An antibody Fv against an FeS cluster biogenesis protein

The surface this Fv covers has two parts: the face of a helix, where charged side chains surround a small hydrophobic patch, and a neighbouring pair of strands joined by a tight turn. It belongs to an FeS cluster biogenesis domain-containing protein from Chlamydiota. All structures and binding outcomes here come from computational prediction, not measurement.

Target: MSITARAAKKYLDILQEDGKPGWGIRFEERMAGCSGFEYVLDFSEKAEENDEVFVSNGIEIHVEKNMVPRLLGSEIDYVDGLQGAGFKISNPNVRSSCGCGSSHNY

Starting design: VH: QVQLVQSGAEVKKPGASVKVSCKASGYTSTTDHMVWVRQAPGQGLEWMGDLFYKNGNTFYSENFKGRVTMTRDTSTSTVYMELSSLRSEDTAVYYCARIGGTNLGDVHWGQGTLVTVSS VL: DIQMTQSPSSLSASVGDRVTITCQASQDIEFALSWYQQKPGKAPKLLIYYADHLGDGVPSRFSGSGSGQDYTLTISSLQPEDFATYYCLQSVERPHTFGQGTKLEIK

Backbone model:
Amino acid sequence: MSITARAAKKYLDILQEDGKPGWGIRFEERMAGCSGFEYVLDFSEKAEENDEVFVSNGIEIHVEKNMVPRLLGSEIDYVDGLQGAGFKISNPNVRSSCGCGSSHNY
Amino acid sequence: QVQLVQSGAEVKKPGASVKVSCKASGYTSTTDHMVWVRQAPGQGLEWMGDLFYKNGNTFYSENFKGRVTMTRDTSTSTVYMELSSLRSEDTAVYYCARIGGTNLGDVHWGQGTLVTVSS
Amino acid sequence: DIQMTQSPSSLSASVGDRVTITCQASQDIEFALSWYQQKPGKAPKLLIYYADHLGDGVPSRFSGSGSGQDYTLTISSLQPEDFATYYCLQSVERPHTFGQGTKLEIK
Repeated sequence: MSITARAAKKYLDILQEDGKPGWGIRFEERMAGCSGFEYVLDFSEKAEENDEVFVSNGIEIHVEKNMVPRLLGSEIDYVDGLQGAGFKISNPNVRSSCGCGSSHNY
Repeated sequence: QVQLVQSGAEVKKPGASVKVSCKASGYTSTTDHMVWVRQAPGQGLEWMGDLFYKNGNTFYSENFKGRVTMTRDTSTSTVYMELSSLRSEDTAVYYCARIGGTNLGDVHWGQGTLVTVSS
Repeated sequence: DIQMTQSPSSLSASVGDRVTITCQASQDIEFALSWYQQKPGKAPKLLIYYADHLGDGVPSRFSGSGSGQDYTLTISSLQPEDFATYYCLQSVERPHTFGQGTKLEIK
């Protein structure tokens, strides 16, 4: 599990704005209503007992142990383009997901 | 409260090897990165490589390829940098640093170790 | 390798002055830029990481800014203890590379 330098910078800025210094990021996969899957990024104050913890670019990434086999090798990036800005996840273990967005609000 | 204490100054001849130790005291995390940096007299800073403390994985600068080895001993909280085939241009102060894996603003440096290479 | 070029190489300033030092990377370094202060005979000290975040215990008169290839360290009101050499460092990719340094002398 990794996060790019620019995504880590963006996340640290968000944590500072929201008053959550030192929080990690929760990375998980949930079923979307379209029978596909979507990635979810959420604030995570501390790792839970059933989490595996990864550290990348100063960010602690929390993933439930049962999800690790599907999510291993994923990279969290941040893109800021003409069509909008947001976090983007790439996962080498996954075929194309349905069109139910890979970006997520916090 | 982290202190990094390095081994003492060394004088070596060309072709020899040197091994510098860097011992941590106080609270440390296994997710920290250990970095080695050198500074020749009157010169700037040069990154030599780093070591991830949790698993011992290392990355070395190409400028030192084949001559530098970094290791750790978790039982003593010590990291080592060994530089072989010493040349006179290796005369420098060698620093270790510990960078917090989850707080990049938490950086601690050792006091430096002068290595002098002369015939 | 990414080359880091600092400007100026040296400067003199008076206590209370606003001082700026710049660092230019040969390619985009994605905010992975740190500033270090080094006094003679001492190890470097972290001032700024990720372009604009203060290191632990660093006085607020130090600030950083920039993006892409161009970054700036600012000292808003120079103090006598700020006499030092300043280095930038990119850590977006290995090998990590320092700028050549900027020597700040107090008038």

Numbering is sequential along each chain, and binder residues are labelled VH or VL. Initially, VL covers the target's helix from Ala5 to Asp13, while VH rests on Val55 and Glu60 in the target's strands and Gly58 in its turn. Each mutant is compared with its parent, the best design so far.

The first mutant has alanine in place of both VL Glu30 and VL Tyr50, and is predicted to bind far worse. The glutamate forms a salt bridge with target Arg6, while the tyrosine lies across Ala5, Ala8, Lys9 and Leu12 and hydrogen-bonds to the Asn57 backbone. The mutant cannot be placed reliably on the target. Two methyl groups probably cover too little of the helix, although the two losses cannot be separated.

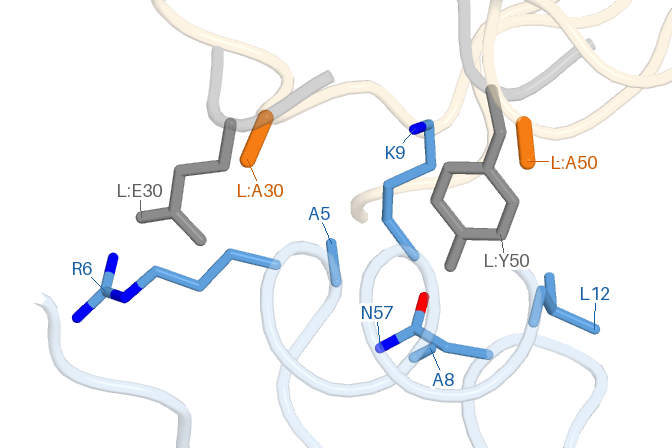
Alanine in place of VL Glu30 and VL Tyr50, with old side chains gray, new ones orange, and target Ala5, Arg6, Ala8, Lys9, Leu12 and Asn57 blue. Only one of the repeated predictions is pictured each time, with dashes for its possible hydrogen bonds; some don't hold up in repeat predictions, and the text doesn't count them.

Glycine in place of VH Thr102 is predicted to improve binding. The threonine rests against target Val55 and Glu60, whereas glycine only grazes the surface. The gains lie elsewhere: VH Thr31 hydrogen-bonds to target Glu60, and VH Lys54 makes a salt bridge to Glu52 and a hydrogen bond to the Val53 backbone. Meanwhile VL Glu30 lets go of target Arg6, and VL Tyr50 of Ala5. In this setting, a more flexible loop may let the Fv settle toward the strands. This mutant becomes the parent.

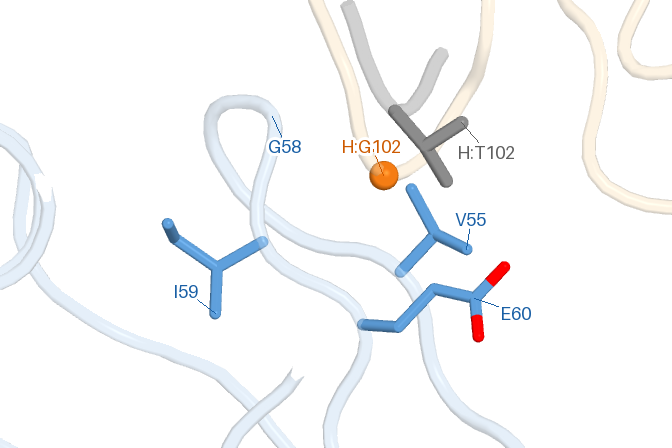
Glycine in place of VH Thr102, beside target Val55, Gly58, Ile59 and Glu60.

With glutamine in place of VH Asn103, predicted binding is much weaker. The asparagine only brushes target Gly58, and the mutant has no dependable pose, so the contacts do not explain the loss. Perhaps an amide set one methylene farther out no longer supports the loop's shape.

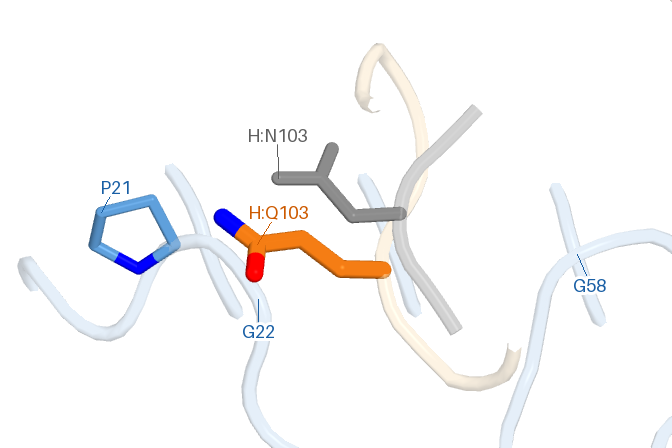
Glutamine in place of VH Asn103, overlaid on the parent's pose near target Pro21, Gly22 and Gly58.

Aspartate in place of VL Glu30 leaves predicted binding about the same. In this parent the glutamate leans on target Ala5 and has no salt bridge to lose. The shorter acid scarcely reaches Ala5 or Arg6, which suggests that this packing is worth little. The parent keeps its glutamate.

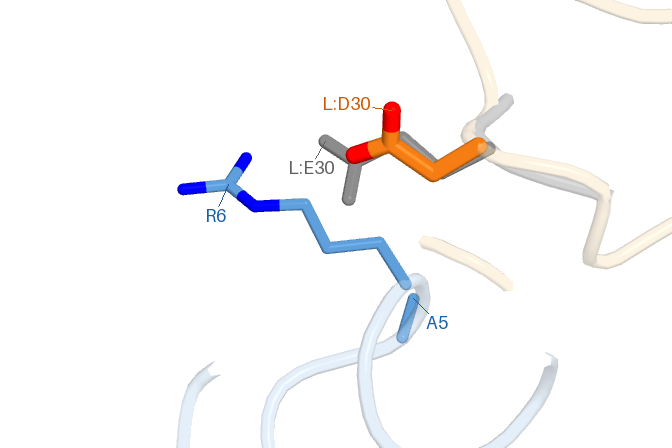
Aspartate in place of VL Glu30, beside target Ala5 and Arg6.

A mutant with leucine in place of VH Gly102 and glycine in place of VL Phe31 is predicted to bind much worse. No trustworthy pose emerges. Leucine adds bulk where glycine skims target Gly22 and Gly58 to Glu60, and the other replacement removes the ring lying against target Lys9. Crowding, lost packing or both could be responsible.

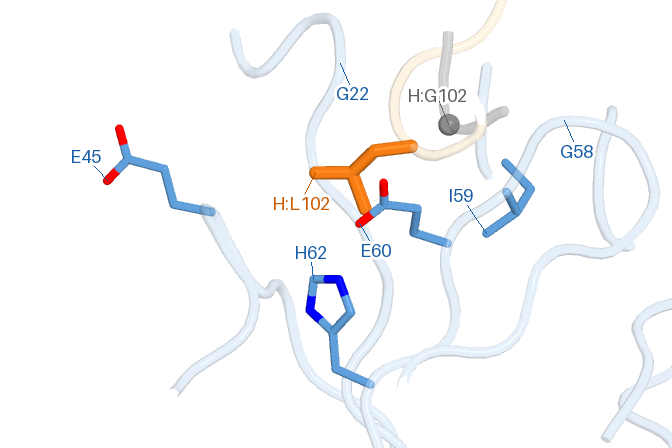
Leucine in place of VH Gly102, overlaid on the parent's pose among target Gly22, Glu45, Gly58, Ile59, Glu60 and His62.

Phenylalanine in place of VH Lys54 is predicted to impair binding severely. The lysine pairs with target Glu52 and hydrogen-bonds to the Val53 backbone. A phenyl ring can do neither, and the position of the Fv becomes uncertain, so this strand edge appears to need a charged or polar partner.

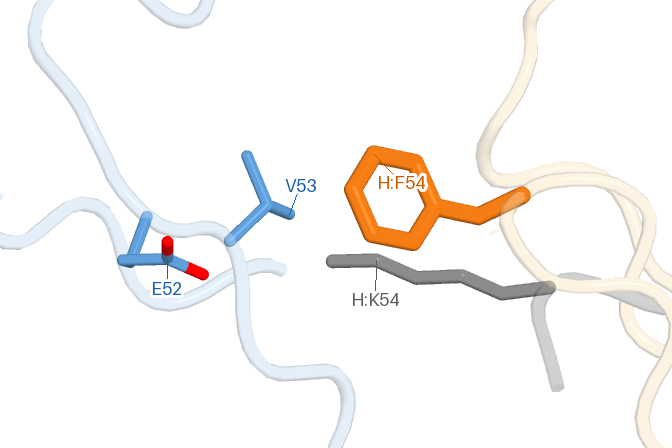
Phenylalanine in place of VH Lys54, beside target Glu52 and Val53.

With phenylalanine in place of VH Leu104 and arginine in place of VL Asp52, predicted binding is far weaker. The leucine sits on target Gly58, and the aspartate forms a salt bridge with target Lys9, though close to the like charge of Asp13. Arginine might suit Asp13 but should repel Lys9, and phenylalanine may be too large for the turn. With two replacements and no reliable pose, neither can be singled out.

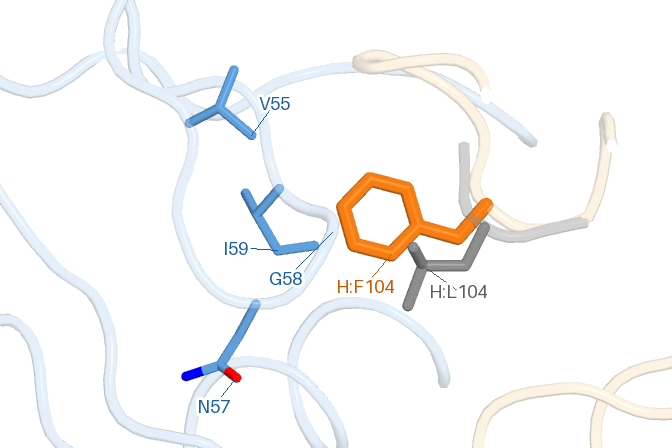
Phenylalanine in place of VH Leu104, overlaid on the parent's pose near target Val55, Asn57, Gly58 and Ile59.

Isoleucine in place of VH Leu104, together with leucine in place of VL Phe31, is predicted to impair binding greatly. The original side chains lie against target Gly58 and Lys9 respectively, and the mutant finds no well-defined position. Both sites stay hydrophobic, so shape probably matters at one or both: isoleucine branches nearer the backbone, and leucine lacks a flat aromatic face.

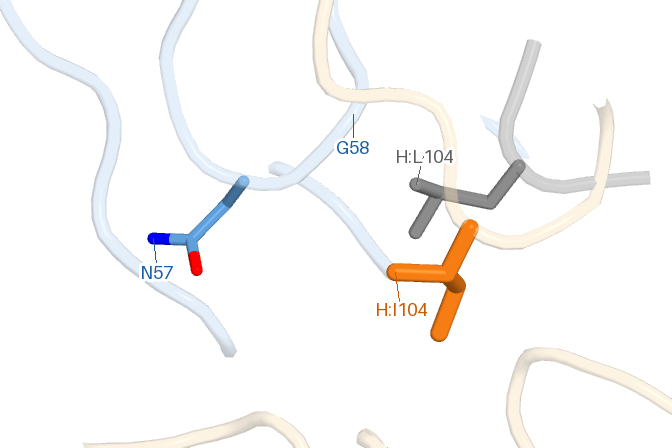
Isoleucine in place of VH Leu104, overlaid on the parent's pose near target Asn57 and Gly58.

Aspartate in place of VH Gly102 makes predicted binding much weaker. The glycine passes close to target Gly22, Gly58, Ile59 and Glu60, and the mutant cannot be positioned with confidence. A carboxylate here would be costly to strip of water and would sit near the negative charge of Glu60, which may account for the loss.

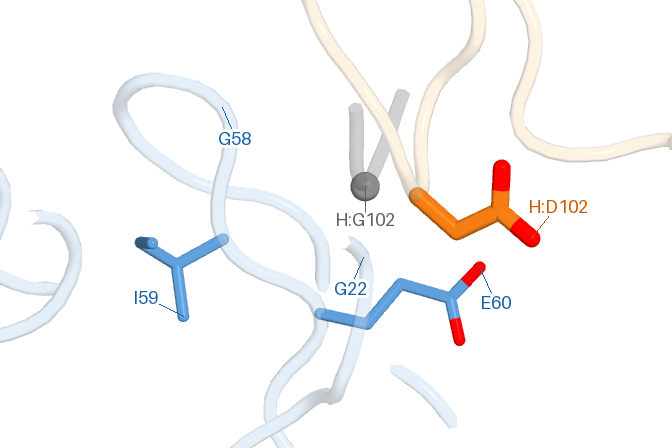
Aspartate in place of VH Gly102, overlaid on the parent's pose near target Gly22, Gly58, Ile59 and Glu60.

The mutant with phenylalanine in place of VL Tyr50 is predicted to bind better. In the parent, the tyrosine covers target Lys9 and Leu12 and no longer shows its starting hydrogen bond to Asn57. Phenylalanine keeps that packing and extends it to Ala5, Ala8 and Asn57. Without a hydroxyl to accommodate, the ring probably seats more fully on the hydrophobic patch. The replacement is carried forward.

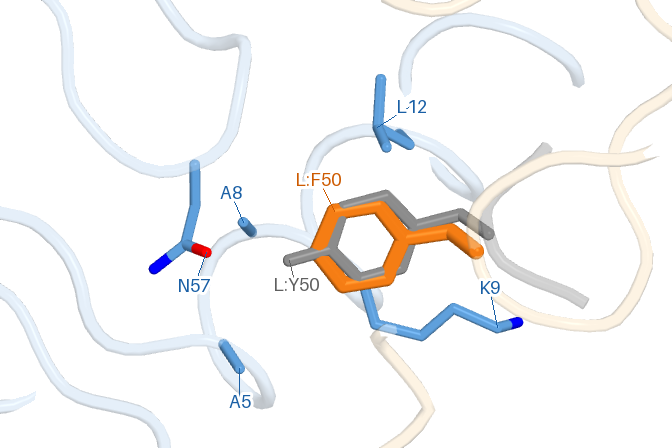
Phenylalanine in place of VL Tyr50, beside target Ala5, Ala8, Lys9, Leu12 and Asn57.

With tyrosine in place of both VL Phe31 and VL Phe50, the Fv is predicted to bind far worse. At VL position 31 either ring lies against target Lys9, but VL Tyr50 retreats to Lys9 and Leu12, giving up Ala5, Ala8 and Asn57. That undoes the previous gain. The size of the drop hints that the hydroxyl on VL Tyr31 also costs something, though its contacts do not show why.

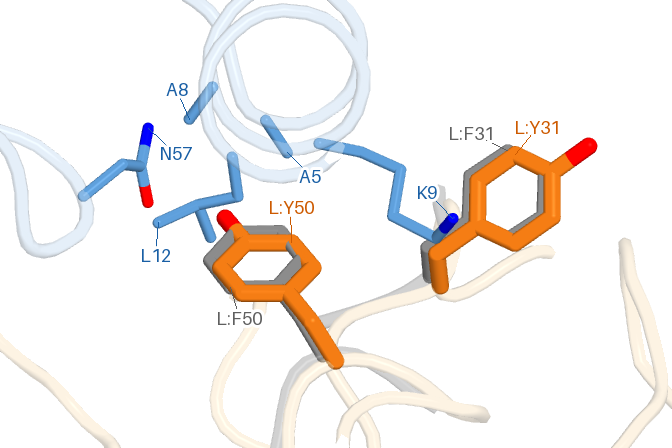
Tyrosine in place of VL Phe31 and VL Phe50, beside target Ala5, Ala8, Lys9, Leu12 and Asn57.

With tyrosine in place of both VH His33 and VL His53, predicted binding is stronger. At VH position 33, both side chains merely graze target Val55. VL His53 rests on target Leu12 and Gln16 and hydrogen-bonds to Asp13 and Gln16. Its replacement lies on Lys9 and Leu12, keeps a hydrogen bond to Asp13, and adds others to the backbone of Leu12 and Asp13. Elsewhere, VH Leu104 reaches target Asn57 and VL Glu30 returns to Arg6, while VH Thr31 loses its bond to Glu60. The larger ring plausibly fits the helix better, but neither replacement is tested alone. Both pass into the new parent.

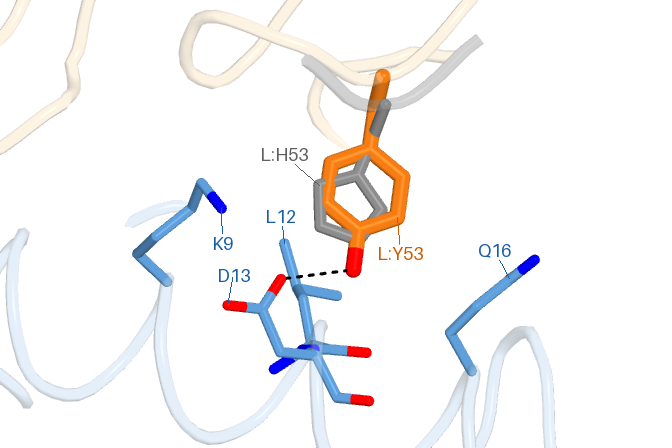
Tyrosine in place of VL His53, beside target Lys9, Leu12, Asp13 and Gln16.

Threonine in place of VH Gly102, the starting residue, leaves predicted binding essentially unchanged. It again rests on target Val55 and Glu60, where glycine makes only glancing contact, but VH Phe52 comes off Val55 and VL Phe50 off Asn57. Gains and losses seem to cancel, so the earlier advantage of glycine probably depends on the rest of the interface. The parent retains glycine.

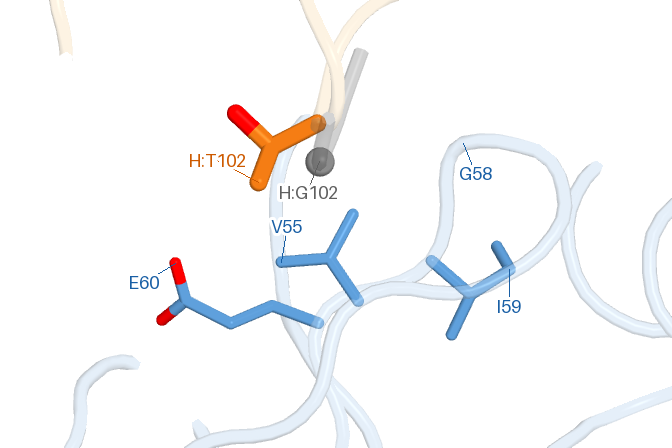
Threonine in place of VH Gly102, beside target Val55, Gly58, Ile59 and Glu60.

Lysine in place of VH Gly101 is predicted to impair binding sharply. The glycine skims target Val55, Ser56, Gly58 and Ile59. Lysine lies against Glu60 without forming a salt bridge, and VH Leu104 loses contact with target Asn57. A long side chain may push the loop away from the turn, even though its charge looks complementary.

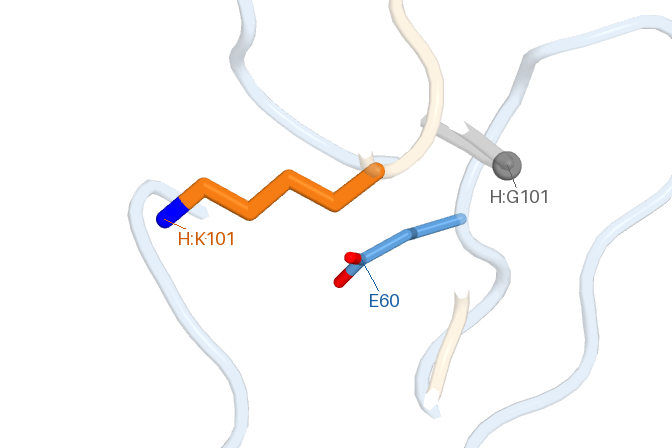
Lysine in place of VH Gly101 beside target Glu60, with the parent overlaid on the mutant's pose.

Glycine in place of VL Ser91 makes no appreciable difference to predicted binding. Either residue only just reaches target Asn57, so the serine hydroxyl appears to contribute little. The parent is kept.

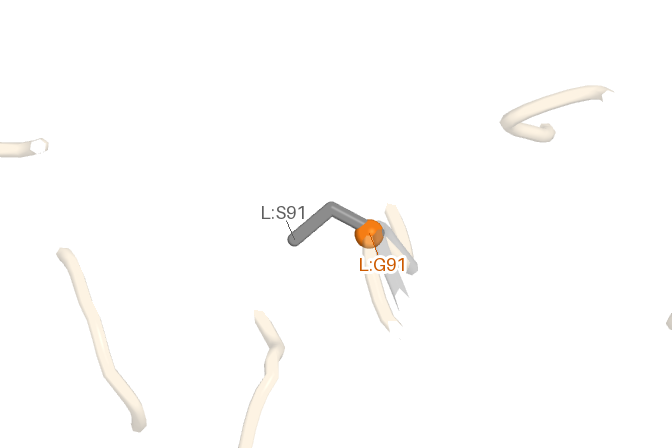
Glycine in place of VL Ser91, with no target residue near enough to be drawn.

The best design overall carries VH Tyr33, VH Gly102, VL Phe50 and VL Tyr53. It is predicted to bind far better than the starting Fv, and its interface is modelled with confidence.

Final design: VH: QVQLVQSGAEVKKPGASVKVSCKASGYTSTTDYMVWVRQAPGQGLEWMGDLFYKNGNTFYSENFKGRVTMTRDTSTSTVYMELSSLRSEDTAVYYCARIGGGNLGDVHWGQGTLVTVSS VL: DIQMTQSPSSLSASVGDRVTITCQASQDIEFALSWYQQKPGKAPKLLIYFADYLGDGVPSRFSGSGSGQDYTLTISSLQPEDFATYYCLQSVERPHTFGQGTKLEIK

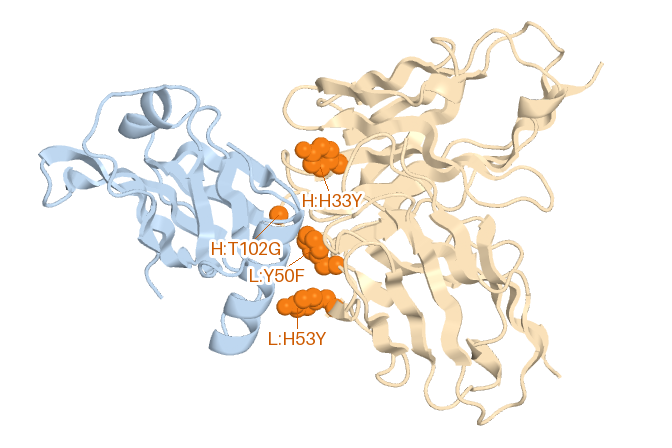
The whole final complex, with the target pale blue, the Fv pale orange, and the side chains that differ from the start as orange spheres.

On the target's helix, the predictions favor aromatic rings around Lys9 and Leu12: phenylalanine at VL positions 31 and 50, and a hydrogen-bonding tyrosine at VL position 53, tested only alongside VH Tyr33. Acids complete this side, with VL Asp52 pairing with target Lys9 and VL Glu30 with Arg6. On the strands and turn, they favor VH Lys54 over a phenyl ring, VH Thr31 and Phe52 against target Val55, and a compact VH loop: Gly101, glycine or threonine at 102, Asn103 with its backbone bonded to target Gly58, and Leu104 over Asn57 and Gly58. They disfavor longer or charged side chains at VH positions 101 to 103 and a hydroxyl on the VL Phe50 ring. Every mutant that alters VL Phe31, VL Asp52 or VH Leu104 is also predicted to bind far worse, though always with a second replacement present.